Designing a minibinder against an exported protein of Candidatus Thiomargarita nelsonii

Target sequence: MAFSQNDSLETQVIKLLYQVKQEKCQQTARFDKLIQQLNDYLNLKENWDGYSGVAPTEKTINDAIKFVKSLPQQIPLPEPMVAGSGTVGLYWESQGIYAEIGFEGDGTFWCYGEDNEGNEAGEDRLDLGSQLPADLLKMLKTLA

Starting binder: MKRKIFLSKFFDTEAEALAYAEELAKKYGARIVFNNIKSGEEILGVPNPVRVFPPFAGPKSKWKVILFVEE

Co-folded model of the target and the binder:
């Protein structure tokens, strides 16, 4: 929605409020879609990847969902991914940043991020609820 | 005291992923572990493994190799 110099202050405020409401509705829809995509991985069949792949466990999916629910609001929602090992991942790829979170179903996650300046960040075996490494969090906040 | 090293890379083919994993294993003195076993089976007792994943359905539909090394 664009503002015009001819709009009254009242009209500009109403347009801004509508834009904010519309953005909130879109974010809720993206969140619901992500949760549904993660839950859909439970239905993957044996050998779904052509490499003797298995579906992730319910624990692995629930760990990923807990992580998504705990993301700071400044960080955009990731895209989901899954490997035949039963590993579930969340990733961001935008603005010269690639970042990812991996879940193995044991209550821990690994994380990795890189930018186009050669900086890298990551950590293995972080407990759910742990803060992300500061350098990785900084990269993710840049995407906001 | 040495710094942590974080490596994560996608590859188009298994052969490329294995070649990279062998390079990392040699460089860092690490074991290669294939992360194609059932969910919840872990790399128990292997410090700093080079992990090779079968293709992800997601960002690039590609093989993946990761290594996290604490030096």
């Amino acid at each position: 929605m664009a503002f015009s110099q001819n709009d009254s202050l009242e009209t500009q405020v109403i347009k801004l409020l509508y834009q904010v409401k519309q953005e909130k509705c879109q974010q809720t829809a993206r969140f619901d879609k992500l949760i549904q995509q993660l839950n859909d991985y439970l239905n993957l069949k044996e050998n779904w990847d052509g490499y003797s792949g298995v579906a992730p466990t319910e624990k692995t999916i629930n760990d990923a969902i807990k992580f998504v629910k705990s993301l700071p609001q400044q960080i955009p929602l990731p895209e989901p991914m899954v490997a035949g090992s039963g590993t579930v991942g969340l990733y961001w790829e935008s603005q010269g940043i690639y970042a990812e979170i991996g879940f193995e179903g044991d209550g821990t996650f690994w994380c990795y991020g890189e930018d186009n300046e050669g900086n890298e960040a990551g950590e293995d075996r972080l407990d759910l609820g742990s803060q992300l490494p500061a350098d990785l969090l900084k990269m993710l906040k840049t995407l906001a | 005291m040495k710094r942590k090293i974080f490596l994560s890379k996608f590859f188009d083919t298994e052969a490329e992923a294995l070649a990279y994993a062998e390079e990392l294993a040699k460089k860092y003195g690490a074991r290669i572990v294939f992360n194609n076993i059932k969910s919840g089976e872990e790399i128990l007792g292997v410090p700093n493994p080079v992990r090779v994943f079968p293709p992800f359905a997601g960002p690039k539909s590609k093989w993946k190799v990761i290594l996290f090394v604490e030096e």

All structures and binding effects described here come from computation, not from experiment.

Mutant 1. Binding-wise, the E42R/P59A/W63I variant is predicted to be severely impaired. In the starting binder, our current lead, loop residue P59 rests against target Y91 and strand residue W63 against target Y51, while E42 has no lasting contact. Smaller side chains may cover those tyrosines less well, but the mutant cannot be placed reliably on the target.

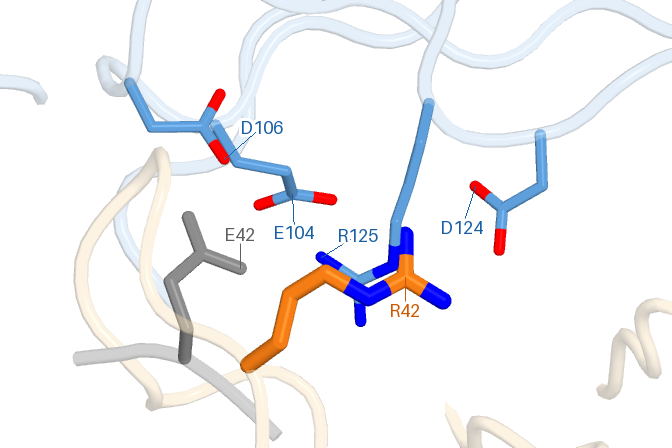
E42R overlaid on the earlier pose near target E104, D106, D124 and R125, with the old side chain gray, the new one orange and target residues blue. Here and below, any dashes link polar atoms that lie close in one sampled model; the discussion ignores those that don't recur across predictions.

Mutant 2. What S8A/F56H/E70R produces is much weaker predicted binding. The lead's S8 hydrogen-bonds to target E100, which alanine cannot do, and its loop residue F56 lies across target M81, V82, A83 and T87, a largely nonpolar patch that may suit histidine poorly. E70R should relieve repulsion from target E123, but any benefit is hidden, and the modelled pose is uncertain.

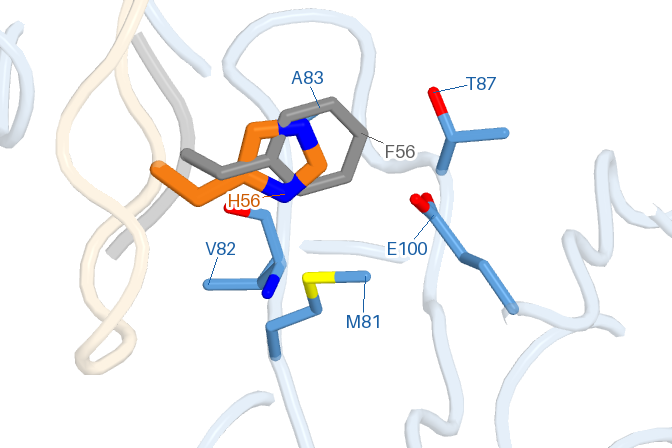
F56H with target M81, V82, A83, T87 and E100.

Mutant 3. Judged against the current lead, the K4E/P54E/F68V variant's predicted hold on the target is far looser. No dependable pose emerges, so we reason from the old contacts. K4E reverses a charge paired with target E123, P54E puts an acid beside target G84, and F68V removes a ring that spans target W110, C111 and G122 through D124. Any of these could be costly.

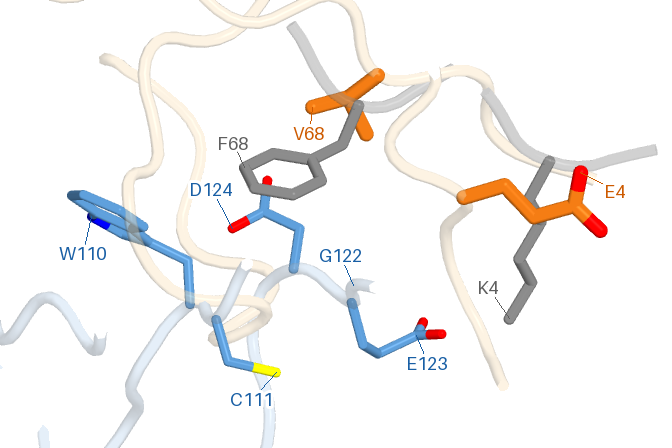
F68V and K4E overlaid on the earlier pose, with target W110, C111, G122, E123 and D124.

Mutant 4. The binder with F53S/F56A should bind less avidly than the current lead. S53 gives up the contact with target T87, and A56 reaches only M81 of the patch that phenylalanine covered. The binder shifts, bringing its F34 against target Y51 but breaking the salt bridge from its K4 to target E123. Lost aromatic surface is a plausible cause.

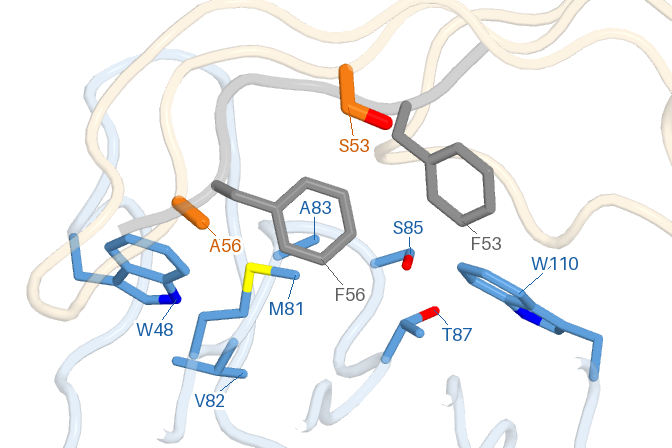
F56A and F53S with target M81, V82, A83, S85 and T87.

Mutant 5. Where F56H/K64S is made, computed affinity falls sharply. The lead's K64, on the last strand, pairs with target E100 and leans against target W110. Serine has neither the charge nor the reach for that role. F56H again accompanies a loss, though never alone, and the pose is too uncertain to divide the blame.

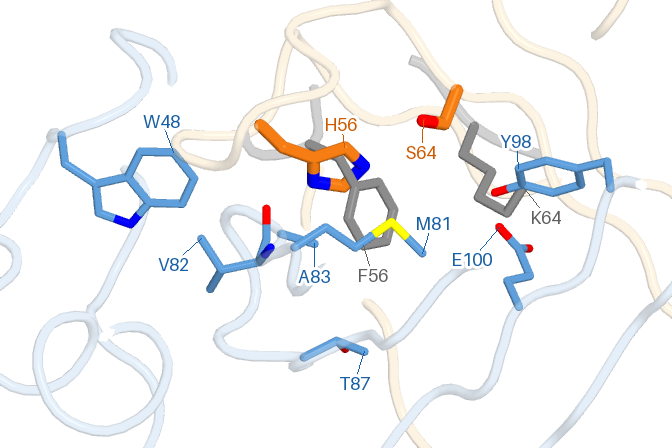
F56H and K64S with target M81, V82, A83, Y98 and E100.

Mutant 6. In predicted binding, the F6V/F56H/A57G variant is impaired, with no trustworthy pose. The lead's F6 covers target Y112, A121 and G122. Its A57 sits against target W48 and forms a backbone hydrogen bond with target V82. Glycine could keep that bond, but it removes the methyl group and may loosen the loop.

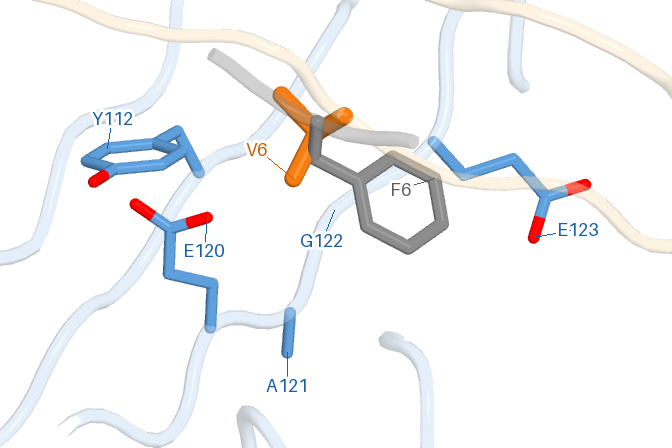
F6V with target Y112, E120, A121, G122 and E123.

Mutant 7. S8Y/R51L/A57W produces much weaker computed binding. R51L removes the binder's salt bridge to target E104. The other mutations put bulky rings where small side chains meet the target, at Y112 and E100 for position 8 and at W48 for position 57. Crowding is possible, but there is no reliable pose to confirm it.

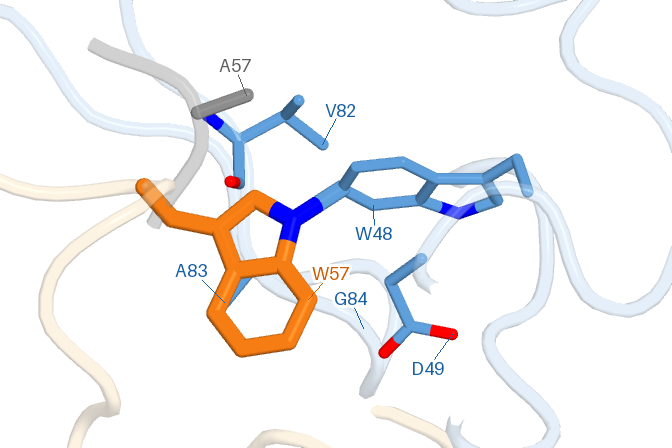
A57W with target W48, D49, V82, A83 and G84.

Mutant 8. Judged against the current lead, the F6V/L7A/K38P variant's modelled hold is firmer. The new side chains contribute little directly: V6 grazes target E120, while A7 and P38 make no persistent contact. The binder shifts, however. Its R3 forms a backbone hydrogen bond with target D124, its I5 settles against target W110 and Y112, and its K4 leaves target E123. A better-seated first strand may explain the gain, which also shows that F6V, seen in mutant 6, is not always harmful. All three mutations carry forward.

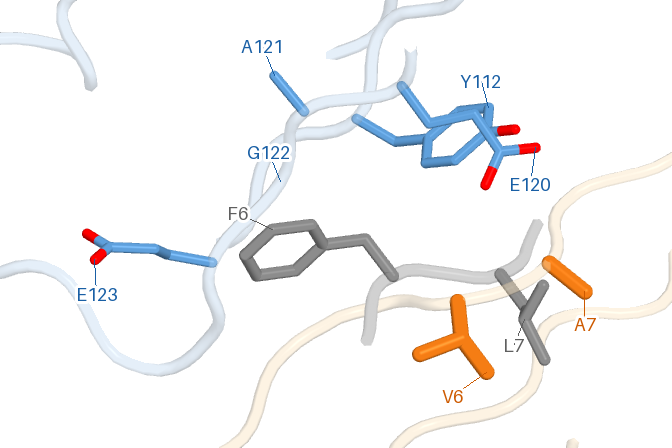
F6V and L7A with target Y112, E120, A121, G122 and E123.

Mutant 9. The binder with I5F/N35Q is expected to bind less avidly than the current lead. Phenylalanine at position 5 keeps target Y112 but trades W110 for E120 and G122, suggesting that isoleucine fits the aromatic pair better. Q35, like the asparagine before it, only brushes target S85. Neither mutation is tested alone.

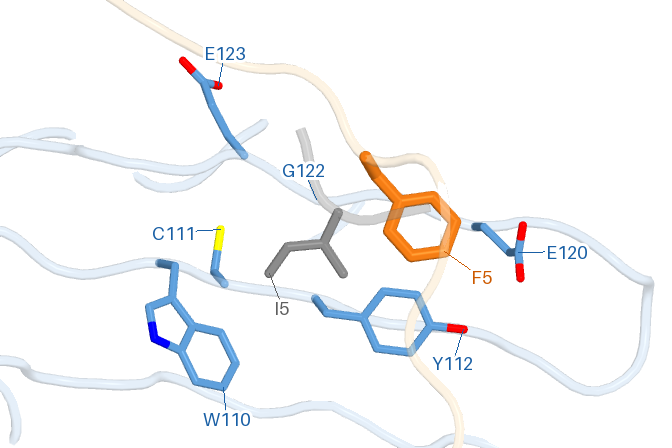
I5F with target W110, Y112, E120 and G122.

Mutant 10. Where V6R/A25R/I37H is made, predicted affinity climbs. R6 turns a glancing contact with target E120 into a salt bridge, and the binder's K64 gains a hydrogen bond to target Y98. R25, on the helix, stays clear of the target, and H37 skims target S85 as isoleucine did. The new charge pair is a likely contributor, though it is not isolated. This mutant becomes the current lead.

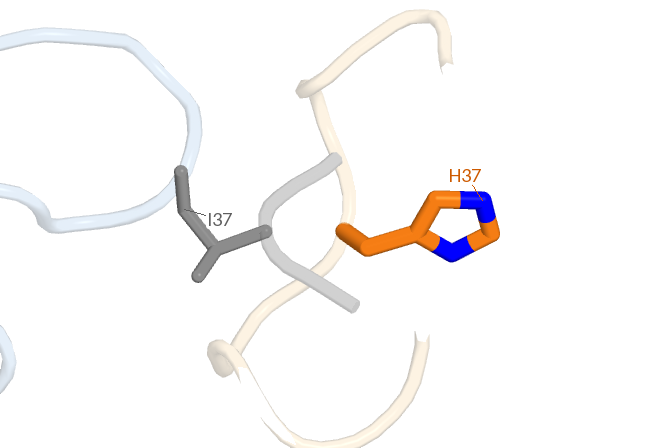
I37H, with the old binder overlaid on the new pose and no target residue near enough to draw.

Mutant 11. Binding-wise, the P49A/R51Y variant is predicted to be improved. Neither new residue, both on the third strand, keeps a contact with the target, and the salt bridge from R51 to target E104 disappears. Elsewhere, the binder's N35 gains hydrogen bonds to target D49 and the backbone of target Y51, replacing N36 at the latter, and its I5 reaches target D124. The benefit appears indirect, perhaps through a resettled loop. Both mutations are kept.

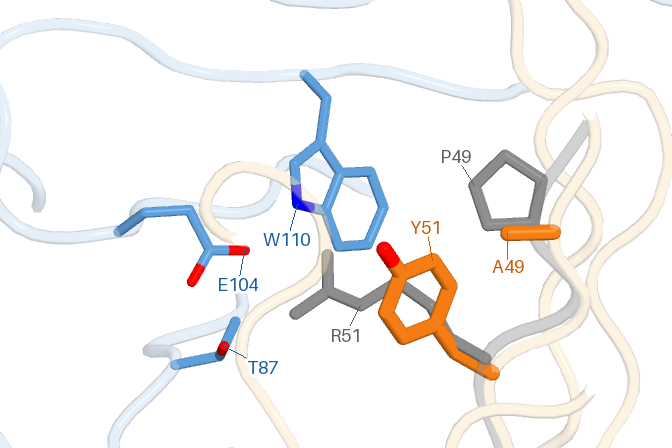
R51Y and P49A with target T87, E104 and W110.

Mutant 12. What H37I/P38K/A57I produces is weaker predicted binding. In the current lead, H37 now hydrogen-bonds to target T87, E104 and the S85 backbone, which isoleucine's side chain cannot do. P38 rests against target E104, whereas K38 adds a salt bridge to target D124 but also approaches the like-charged R125. I57 keeps the backbone bond to target V82 while exchanging target Y41 for L44. Losing the histidine's polar contacts may outweigh these additions.

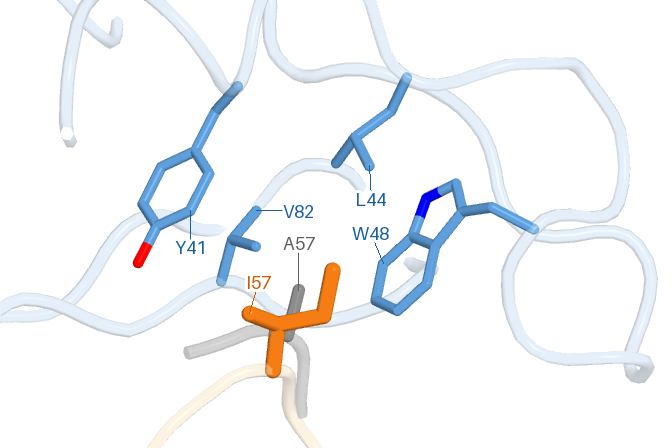
A57I with target Y41, L44, W48 and V82.

Mutant 13. Against the current lead, the R3L/N36S/G58I variant's computed hold is far looser. L3 keeps the backbone bond to target D124 but loses the salt bridge, suggesting that the charge matters. S36, like N36, hardly meets target S85. I58 gains a backbone hydrogen bond to target Y41, but neighbouring A57 loses that tyrosine, so the bulkier residue may disturb the loop.

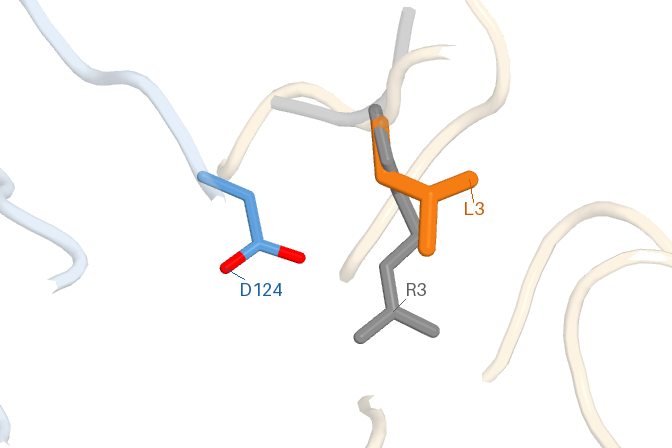
R3L with target D124.

Mutant 14. The binder with K4E/E42D should bind far less avidly than the current lead. Position 42 remains away from the target, and K4 only grazes target G122. Its replacement, however, brings a negative charge near target E123 and D124, while the binder's I5 loses target D124 and its A57 loses target Y41. Repulsion is a reasonable inference, although the direct contacts are faint for so large a loss.

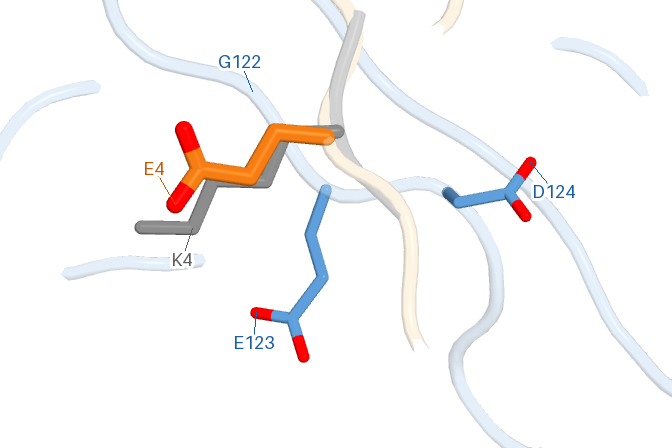
K4E with target G122, E123 and D124.

Mutant 15. Where F10L/E42M/F56M is made, predicted affinity drops steeply, and no credible pose remains. The lead's F10 lies against target M81 and Y98, and its F56 covers target M81 through A83, while E42 is outside the interface. Leucine and methionine are still hydrophobic, so the result hints that flat aromatic shape matters here too.

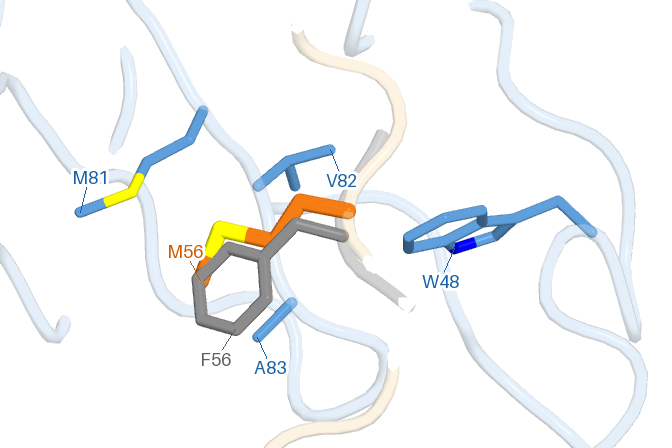
F56M with target W48, M81, V82 and A83.

Mutant 16. In modelled binding, the K4Q/A57I/F68Y variant is severely impaired. Y68 keeps target D124 but loses W110, perhaps because the added hydroxyl displaces the ring. I57 again trades target Y41 for L44, and Q4 removes a positive charge near target E123. The binder's N35 also loses its hydrogen bond to target D49. The causes cannot be separated.

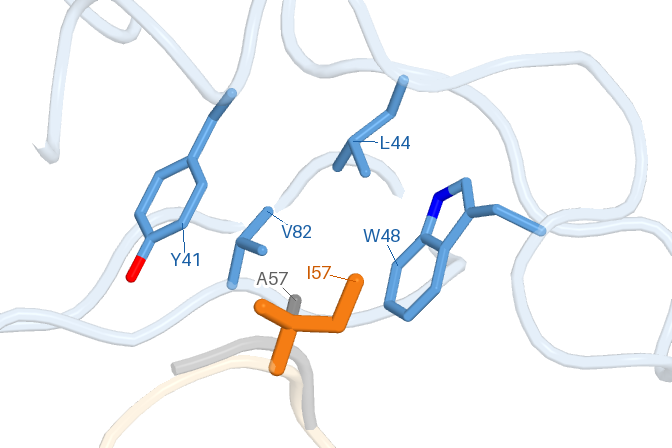
A57I with target Y41, L44, W48 and V82.

The best design is mutant 11, which carries F6R/L7A/A25R/I37H/K38P/P49A/R51Y relative to the start. It is predicted to bind far better than the starting binder, with a confidently modelled interface.

Final binder: MKRKIRASKFFDTEAEALAYAEELRKKYGARIVFNNHPSGEEILGVPNAVYVFPPFAGPKSKWKVILFVEE

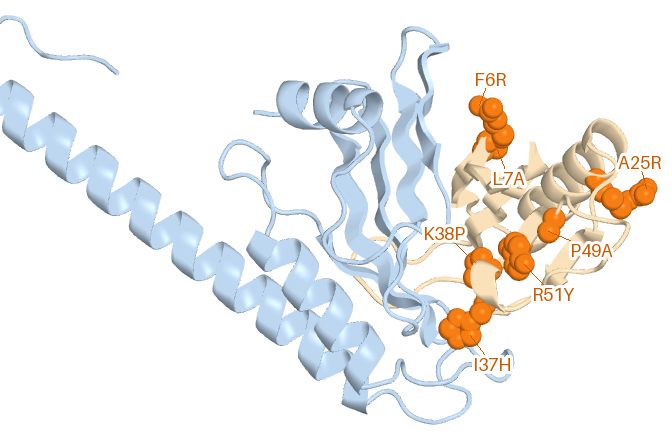
The final complex, with the target pale blue, the binder pale orange and side chains that differ from the start as orange spheres.

What does this target want from a binder? Since the mutations came in groups, preferences at single positions are inferences. The predictions favor positive side chains facing its acids: binder R3 at target D124, R6 at E120, K60 at E93 and K64 at E100. They favor nonpolar cover for target W110 from binder I5, I66 and F68, and phenylalanines at binder positions 10 and 56 around target M81.

Hydrogen bonds complete the modelled interface, from binder S8 to target E100, N35 to D49, and H37 to T87 and E104. A small residue at binder position 57 seems to suit target Y41 and W48 while its backbone pairs with V82.

The predictions argue against removing the positive charge at binder positions 3 or 4, adding bulk at 5, 57 or 58, or replacing the phenylalanines at 56 and 68. Not every contact needs saving, however: predicted binding improves in mutants that give up the salt bridges from binder K4 and R51 while forming new contacts elsewhere.